The target was the sulfur carrier protein ThiS from Bacteroidota.

Target sequence: MNVIVNNKTVELPDAAGINALLAQLNITSPQGIAIAINEQVLPKSEWESCTLKNNDAVLLIRATQGG

Starting antibody Fv, with heavy (HC) and light (LC) chains each numbered sequentially: VH: QVQLVQSGAEVKKPGASVKVSCKASGYTARYVRIHWVRQAPGQGLEWMGETVLRVDYTTYNEKFKGKATMTRDTSTSTAYMELSSLRSEDTAVYYCTIDDGSINGLEYWGQGTLVTVSS VL: DIVMTQTPLSLSVTPGQPASISCRSSQSLDENDPLGSLEWYLQKPGQSPKLLIYKISNRASGVPDRFSGSGSGTGFTLKISRVEAEDVGVYYCFQGGVLPGTFGGGTKLEIK

A model of the two together, with the target as the first chain:
């Protein structure tokens, strides 16, 4: 399946989760990253349970540590 | 062709506020980030923060928290930056610049908005 | 914050001669960071900044091939193989991979 990450097409296995996405992008340290899917921020607590769908619009964003 | 058009120059007294606008057009990407960059007279460039036009997510340089408030109106493709409690050291040119993710760089810049704070 | 230190602060170059500008970061920069890496900008007199180089060594659209970027880790260089009159201005390095984004202090290029 294809998803769109930071406005670029990325090919993933069907029913891939967030960890598969990060691995495909060679992101080994996801600290300081926030994710939005289809214009909504995805809290980190929901990353493990999230399943991506074909043509999902994903944004990777720089995040600050809480203060 | 991507363009950023900023609101015009402002002259303000200390203690006032100012709201600078930045209208983006000609981009095709779903997600674009609008960054704000400050340049005081005769000085270098300073990154102030960013907002995402289609996501409720804004990041500030800690130096400008409480001074700057960055908002957006997705329906008009316009980003805003409000500066509060203006002081003379807030006199600067304020640029907006767009990052559409294609090269992960600040490829397109607005013309700049001069804000002058004088007593 | 990552401190970006540029050298020299200014340089004066005879047209047709090469120029080299250094940028050093206080922490190692990841050249493969998908959210941003080391960039170079030129601000010509009276103009907005313009992107020259992104991801250390890639020229932005419309930038002449006399401009080149290199480096890794904490040390980065912008080179101009043959300086032309239109290259006058202030050059800034920038990192946007680690918040807050930070610019170098600038290097002023003049023609002598």
């Amino acid at each position: 399946m294809n998803v769109i990450v930071n406005n670029k097409t990325v090919e993933l296995p069907d029913a891939a989760g967030i960890n598969a996405l990060l691995a495909q992008l060679n992101i080994t340290s996801p600290q300081g990253i926030a994710i939005a899917i289809n214009e909504q921020v995805l809290p980190k607590s929901e990353w493990e349970s999230c399943t991506l769908k074909n043509n999902d619009a994903v944004l990777l964003i720089r995040a600050t540590q809480g203060g | 062709q991507v363009q950023l058009v900023q609101s015009g120059a402002e002259v303000k007294k200390p203690g006032a506020s100012v709201k600078v606008s930045c209208k983006a057009s000609g981009y095709t990407a779903r997600y674009v980030r609008i960054h704000w960059v400050r340049q005081a007279p005769g000085q270098g460039l300073e990154w102030m923060g960013e907002t995402v036009l289609r996501v409720d997510y804004t990041t500030y340089n800690e130096k400008f928290k409480g001074k700057a408030t960055m908002t957006r109106d997705t329906s008009t493709s316009t980003a805003y930056m409000e500066l509060s409690s203006l002081r003379s050291e807030d006199t600067a040119v304020y640029y907006c610049t767009i990052d559409d993710g294609s090269i992960n760089g600040l490829e397109y810049w607005g013309q700049g908005t001069l804000v002058t704070v004088s007593s | 914050d990552i401190v970006m230190t540029q050298t020299p602060l200014s340089l004066s170059v005879t047209p047709g001669q090469p120029a080299s500008i250094s940028c050093r970061s206080s922490q190692s920069l990841d050249e493969n960071d998908p959210l941003g890496s080391l960039e170079w900008y030129l601000q010509k007199p009276g103009q907005s900044p313009k992107l020259l180089i992104y991801k250390i060594s890639n020229r932005a659209s419309g930038v002449p091939d006399r401009f080149s970027g290199s480096g890794s880790g904490t040390g980065f260089t912008l080179k101009i193989s043959r300086v032309e009159a239109e290259d006058v201005g202030v050059y800034y390095c920038f990192q946007g991979g680690v918040l807050p984004g930070t610019f170098g202090g600038g290097t002023k290029l003049e023609i002598k």

Nothing was measured experimentally; every structure and outcome here was a computational prediction.

The first mutant combined HC A29L, Y31I and D56G. HC Ala29 lay against target Asn7, and HC Asp56 grazed Val41. HC Tyr31 hydrogen-bonded to target Asn7 and the backbone of Asn38, Glu39 and Ala57, and also covered Val58 and Leu59. This variant was predicted to bind less strongly than the starting design, which remained the incumbent. None of the new residues held a stable contact, and HC Arg30 lost its salt bridge to target Glu39. Removing the well-connected tyrosine was the likeliest cause, though it was not tested alone.

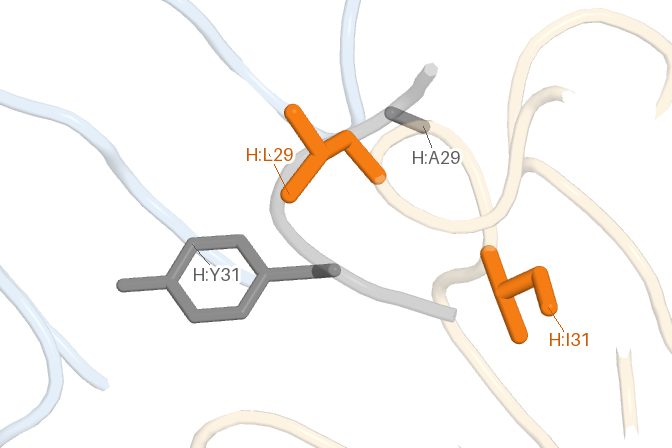
HC Y31I and A29L, with the old binder overlaid on the new pose, old side chains gray, new ones orange and no target residue (otherwise blue) near enough to draw. The close-ups each come from a single predicted structure, whose polar contacts are dashed; some don't hold up in repeat predictions, and the text doesn't count them.

Next came HC Y57S with LC L35M and G97A. HC Tyr57 rested on target Ala34 and Ile61, LC Leu35 met Leu60 and Arg62, and LC Gly97 brushed Arg62. With these mutations, the binder's affinity was expected to fall. The methionine added a backbone hydrogen bond to target Arg62, but the serine scarcely reached Ile61, so lost aromatic packing may have outweighed that gain.

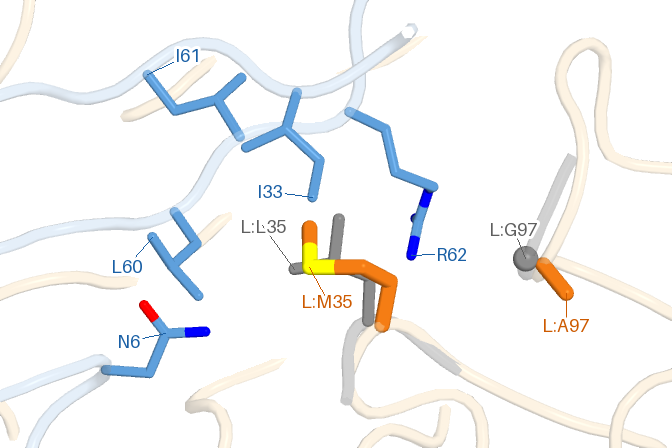
LC L35M and G97A with target Ile33, Leu60, Ile61 and Arg62.

LC P34F replaced a CDR-L1 proline that touched target Ile27. Modeling suggested that the binder gained affinity, and this mutant became the incumbent. The phenylalanine settled among target Val5, Asn6, Lys8, Val10, Leu25 and Leu60, and its backbone hydrogen-bonded to Asn6. The larger ring probably covered a mostly hydrophobic patch that proline could not fill.

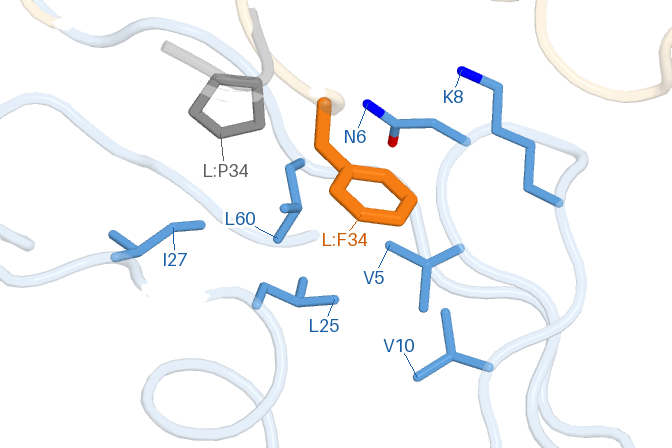
LC P34F with target Val5, Asn6, Lys8, Val10, Leu25, Ile27 and Leu60.

HC V52G, V55K and S102D changed the CDR-H2 valines, the first lying on target Leu59 and the second on Ala36 and Glu39, along with a CDR-H3 serine at the edge of Lys8. Versus the incumbent, this mutant was predicted to bind far worse. It could not be placed reliably on the target, leaving no contacts to interpret, though stripping away hydrophobic packing was a plausible cause.

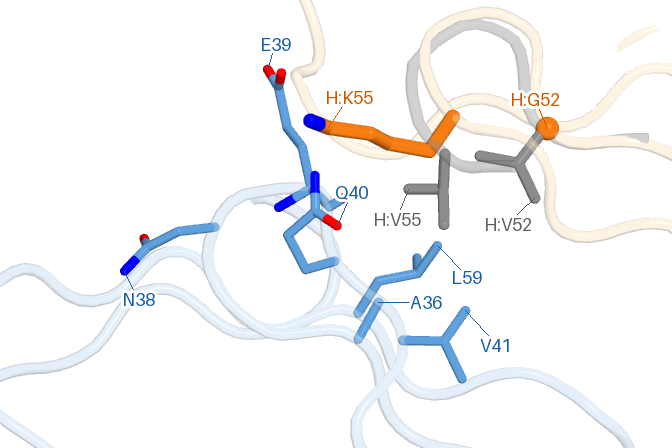
HC V55K and V52G, overlaid on the earlier pose, with target Ala36, Glu39 and Leu59.

Another mutant carried HC R30T, Y31I and E50Y. The arginine paired with target Glu39, the tyrosine spanned Glu39 and Ala57 to Leu59, and the glutamate just reached Arg62. This variant was computed to bind much less strongly. No dependable complex emerged, and suspicion again fell on isoleucine, which has neither the ring nor the hydroxyl of tyrosine.

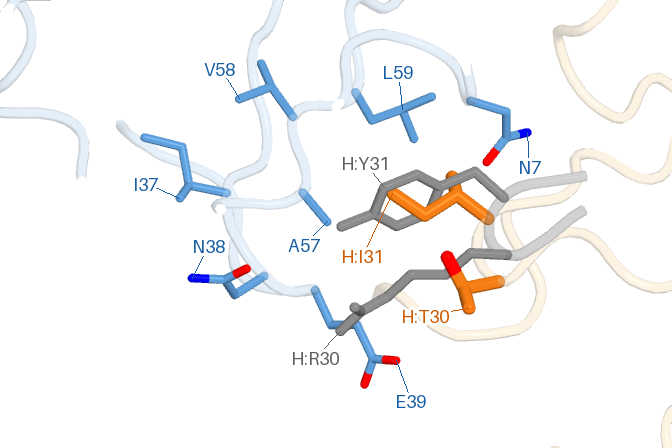
HC Y31I and R30T with target Asn7, Glu39, Ala57 and Leu59.

LC G36Y put a ring on a CDR-L1 glycine that skimmed target Arg62. With the tyrosine in place, affinity was expected to hold roughly steady, and the incumbent was kept. The new side chain found no lasting partner. Elsewhere, a new salt bridge from LC Asp30 to target Arg62 may have offset a lost hydrogen bond from HC Gly101 to Lys8.

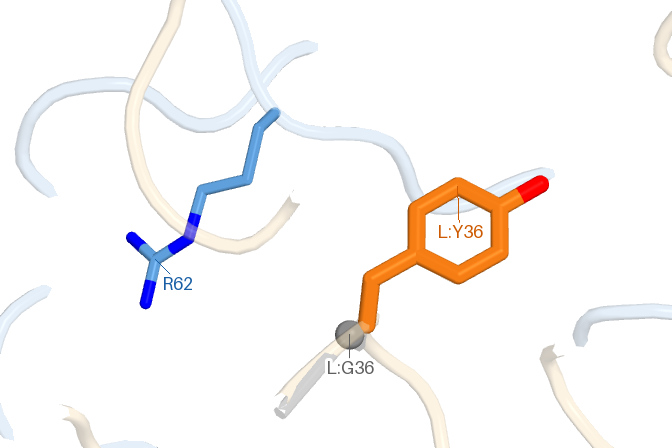
LC G36Y with target Arg62.

HC R30T and N104S replaced the arginine that engaged target Asn7, Glu39 and Ala57, and a CDR-H3 asparagine in glancing contact with Lys8. Modeling suggested that the binder retained about the same affinity, and neither mutation was carried forward. The threonine kept only the contact with target Ala57, while the serine stayed marginal. The arginine's salt bridge therefore seemed dispensable.

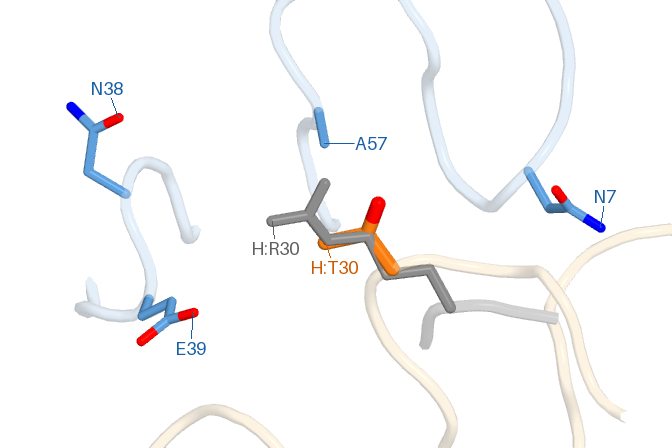
HC R30T with target Asn7, Asn38, Glu39 and Ala57.

HC A29L, Y31V and V55S altered the alanine beside target Asn7, the tyrosine bonded to the backbone of Glu39 and Ala57, and the valine over Ala36. Against the incumbent, predicted binding was far worse. The binding mode was too uncertain to inspect, but shrinking side chains in both CDR-H1 and CDR-H2 plausibly removed too much packing around target Glu39.

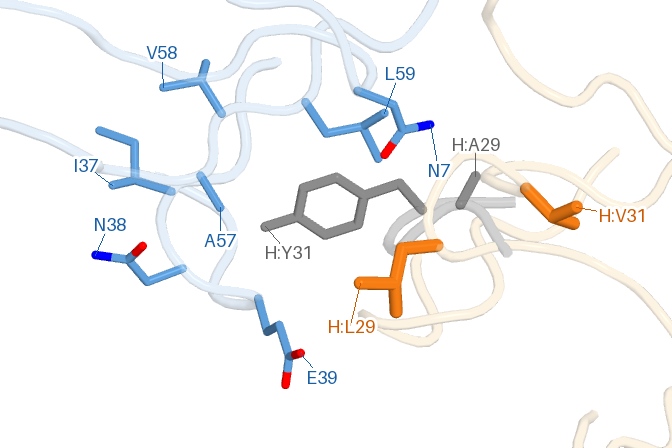
HC Y31V and A29L, overlaid on the earlier pose, with target Asn7, Glu39, Ala57 and Leu59.

HC R30K, Y31W and R33F all fell in CDR-H1, where HC Arg30 and Tyr31 held target Glu39 and Ala57, and HC Arg33 sat near the like-charged target Arg62. The variant was predicted to bind less strongly. Lysine preserved the salt bridge, and both new rings reached target Leu59. However, tryptophan traded the tyrosine's bonds to the Glu39 and Ala57 backbone for one to Val58, and HC Val55 and Tyr57 lost some of their former packing. The bulkier indole may have unsettled CDR-H2, though the mutations could not be separated.

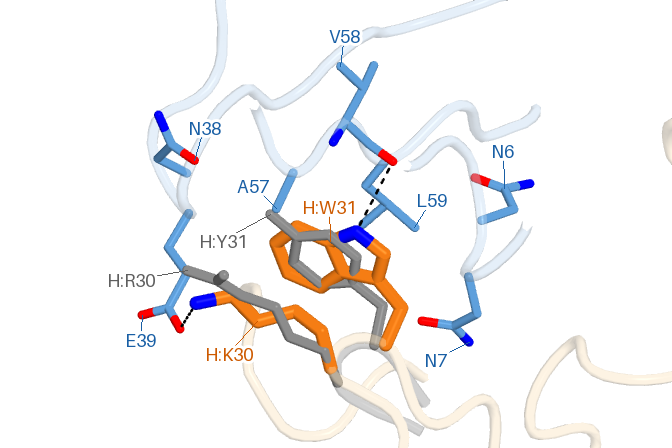
HC Y31W and R30K with target Asn7, Glu39, Ala57, Val58 and Leu59.

HC R33K, V55I and G101I changed the arginine near target Arg62, the valine on Ala36 and Glu39, and a CDR-H3 glycine whose backbone bonded to Lys8. A binder carrying them was expected to lose affinity. HC Ile101 reached target Asn6 and Leu59, but HC Ile55 lost Ala36, and CDR-H1 gave up hydrogen bonds to Asn7 and Ala57. Added bulk may have shifted the loops, and LC Lys55 now sat near the positive charge of target Lys8.

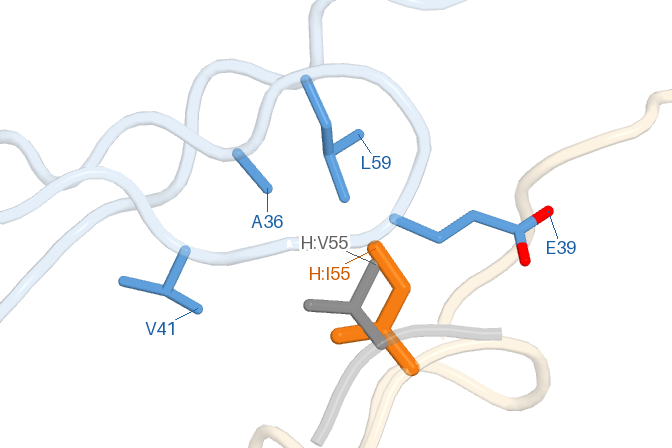
HC V55I with target Ala36, Glu39, Val41 and Leu59.

LC G96W replaced a CDR-L3 glycine whose backbone hydrogen-bonded to target Arg62. In the model, the binder roughly retained its affinity, and the incumbent stood. The tryptophan only brushed Arg62, and the hydrogen bond disappeared. The contacts did not explain why this cost so little.

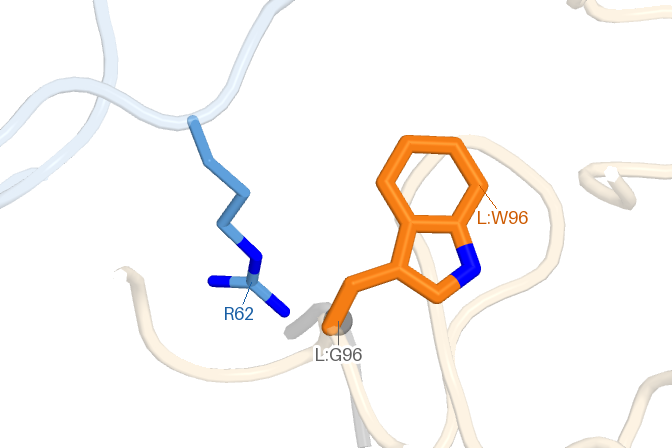
LC G96W with target Arg62.

LC L35P changed a CDR-L1 leucine that now leaned on target Ile33. Relative to the incumbent, it was computed to bind worse. The proline made no persistent contact, LC Phe34 lost target Val5, and LC Asp33 lost its backbone bond to Lys8. Proline's restricted backbone probably reshaped the loop that presented the phenylalanine.

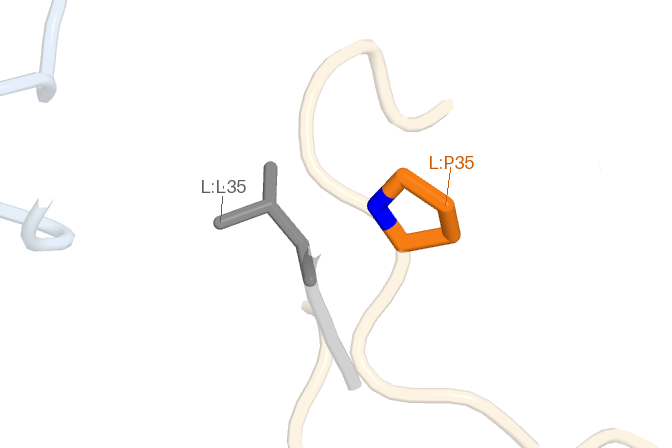
LC L35P, with the old binder overlaid on the new pose and no target residue near enough to draw.

HC Y57W and D100E came with LC L99I. The tyrosine covered target Ala34, Val41 and Ile61, the aspartate's backbone bonded to Asn7, and the leucine lay along Arg62, Ala63 and Thr64. The variant was predicted to bind about as strongly and was not adopted. All those contacts survived, with tryptophan adding target Ala63, so these conservative replacements apparently did much the same jobs.

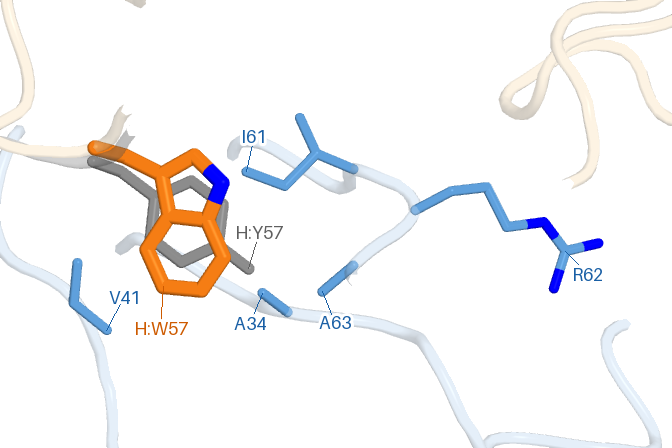
HC Y57W with target Ala34, Val41, Ile61 and Ala63.

HC R30A and Y31S, with LC L35I, altered the CDR-H1 pair on target Glu39 and Ala57 and the leucine on Ile33. With this set, affinity was expected to fall sharply. The isoleucine kept its contact, and the serine bonded to target Asn7 and touched Leu59, but neither HC position still held Glu39 or Ala57. Since the arginine had been replaceable before, losing the tyrosine seemed the better explanation.

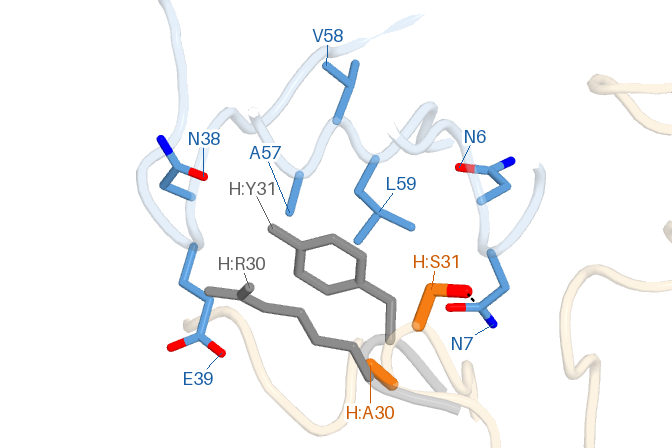
HC Y31S and R30A with target Asn7, Glu39, Ala57 and Leu59.

LC G97A and L99I revisited CDR-L3, where the glycine grazed target Arg62 and the leucine ran from Arg62 to Thr64. Modeling suggested that affinity was essentially retained, so the incumbent stayed. The contacts were unchanged, consistent with this loop tolerating small aliphatic differences.

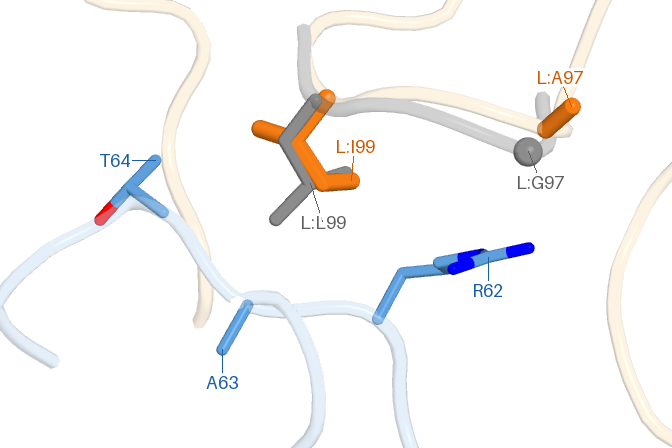
LC L99I and G97A with target Arg62, Ala63 and Thr64.

HC V52P was combined with LC G96N and L99V. The valine sat on target Leu59, the glycine's backbone bonded to Arg62, and the leucine contacted Arg62 through Thr64. Versus the incumbent, this mutant was predicted to bind better, and it took over. The proline touched both target Leu59 and Ile61, the asparagine added a side-chain hydrogen bond to Arg62, and the new valine kept Arg62 and Ala63. HC Arg33 and Thr59 also bonded to the target backbone at Leu60 and Arg62, respectively. A closer fit along this strand probably helped, though no single mutation could be credited.

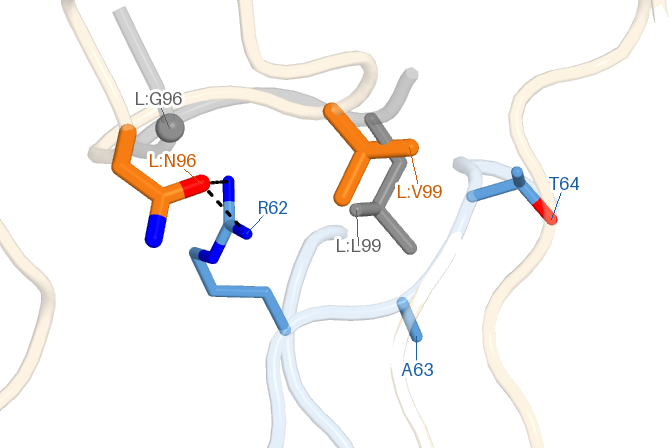
LC L99V and G96N with target Arg62, Ala63 and Thr64.

HC R30T and R33F replaced both CDR-H1 arginines, the first paired with target Glu39 and touching Ala57, the second bonded to the Leu60 backbone. This variant was predicted to bind more strongly and became the incumbent. The threonine hardly reached target Asn7, whereas the phenylalanine lay across Leu59 and Ile61, and HC Asp99 gained a salt bridge to Arg62. HC Tyr31 now bonded to the target Glu39 side chain instead of the Glu39 and Ala57 backbone. Placing a neutral ring on a hydrophobic surface near target Arg62 plausibly helped. R33F was never isolated, however, and had earlier appeared in a mutant that fared worse.

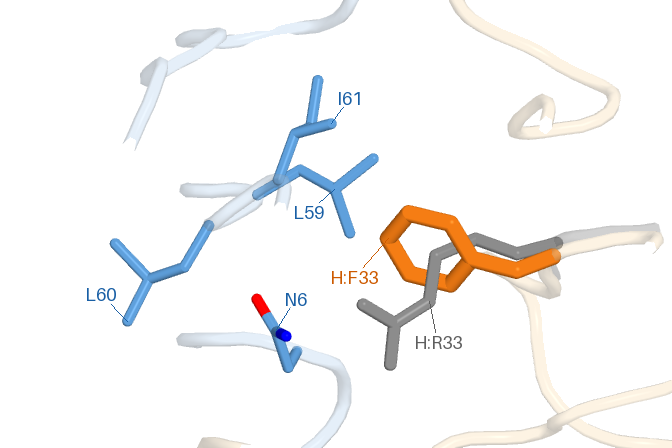
HC R33F with target Asn6, Leu59, Leu60 and Ile61.

That mutant was the best overall, with a confidently modeled interface and far better predicted binding than the start. It carried HC R30T, R33F and V52P, and LC P34F, G96N and L99V.

Final sequence: VH: QVQLVQSGAEVKKPGASVKVSCKASGYTATYVFIHWVRQAPGQGLEWMGETPLRVDYTTYNEKFKGKATMTRDTSTSTAYMELSSLRSEDTAVYYCTIDDGSINGLEYWGQGTLVTVSS VL: DIVMTQTPLSLSVTPGQPASISCRSSQSLDENDFLGSLEWYLQKPGQSPKLLIYKISNRASGVPDRFSGSGSGTGFTLKISRVEAEDVGVYYCFQNGVVPGTFGGGTKLEIK

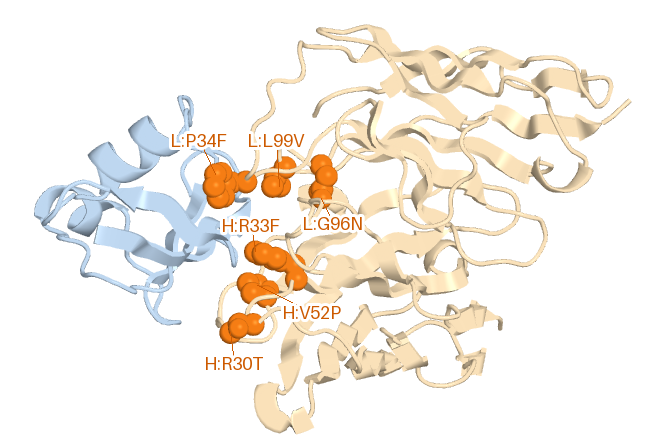
The final complex, with the target pale blue, the binder pale orange and side chains that differ from the start as orange spheres.

Overall, the predictions favored hydrophobic cover of the target's strands, bordered by polar partners. The clearest preference, supported by a lone mutation, was for phenylalanine at LC 34 against target Val5, Val10 and Leu25. Around target Leu59 and Ile61, the favored design placed aromatic rings at HC 33 and 57 and compact nonpolar residues at HC 52 and 55. Tyrosine at HC 31 supplied both packing and hydrogen bonding, and every mutant that replaced it fared worse, although always with other mutations present.

Target Arg62 was best met by acidic HC Glu50 and Asp99, polar HC Thr59 and LC Asn96, and an aliphatic side chain at LC 99. Target Glu39 kept a salt bridge with HC Arg54, with no apparent need for a positive charge at HC 30. The predictions argued against proline at LC 35 and, less directly, against replacing HC Tyr31 or Val55, or shrinking HC 52 to glycine or HC 57 to serine.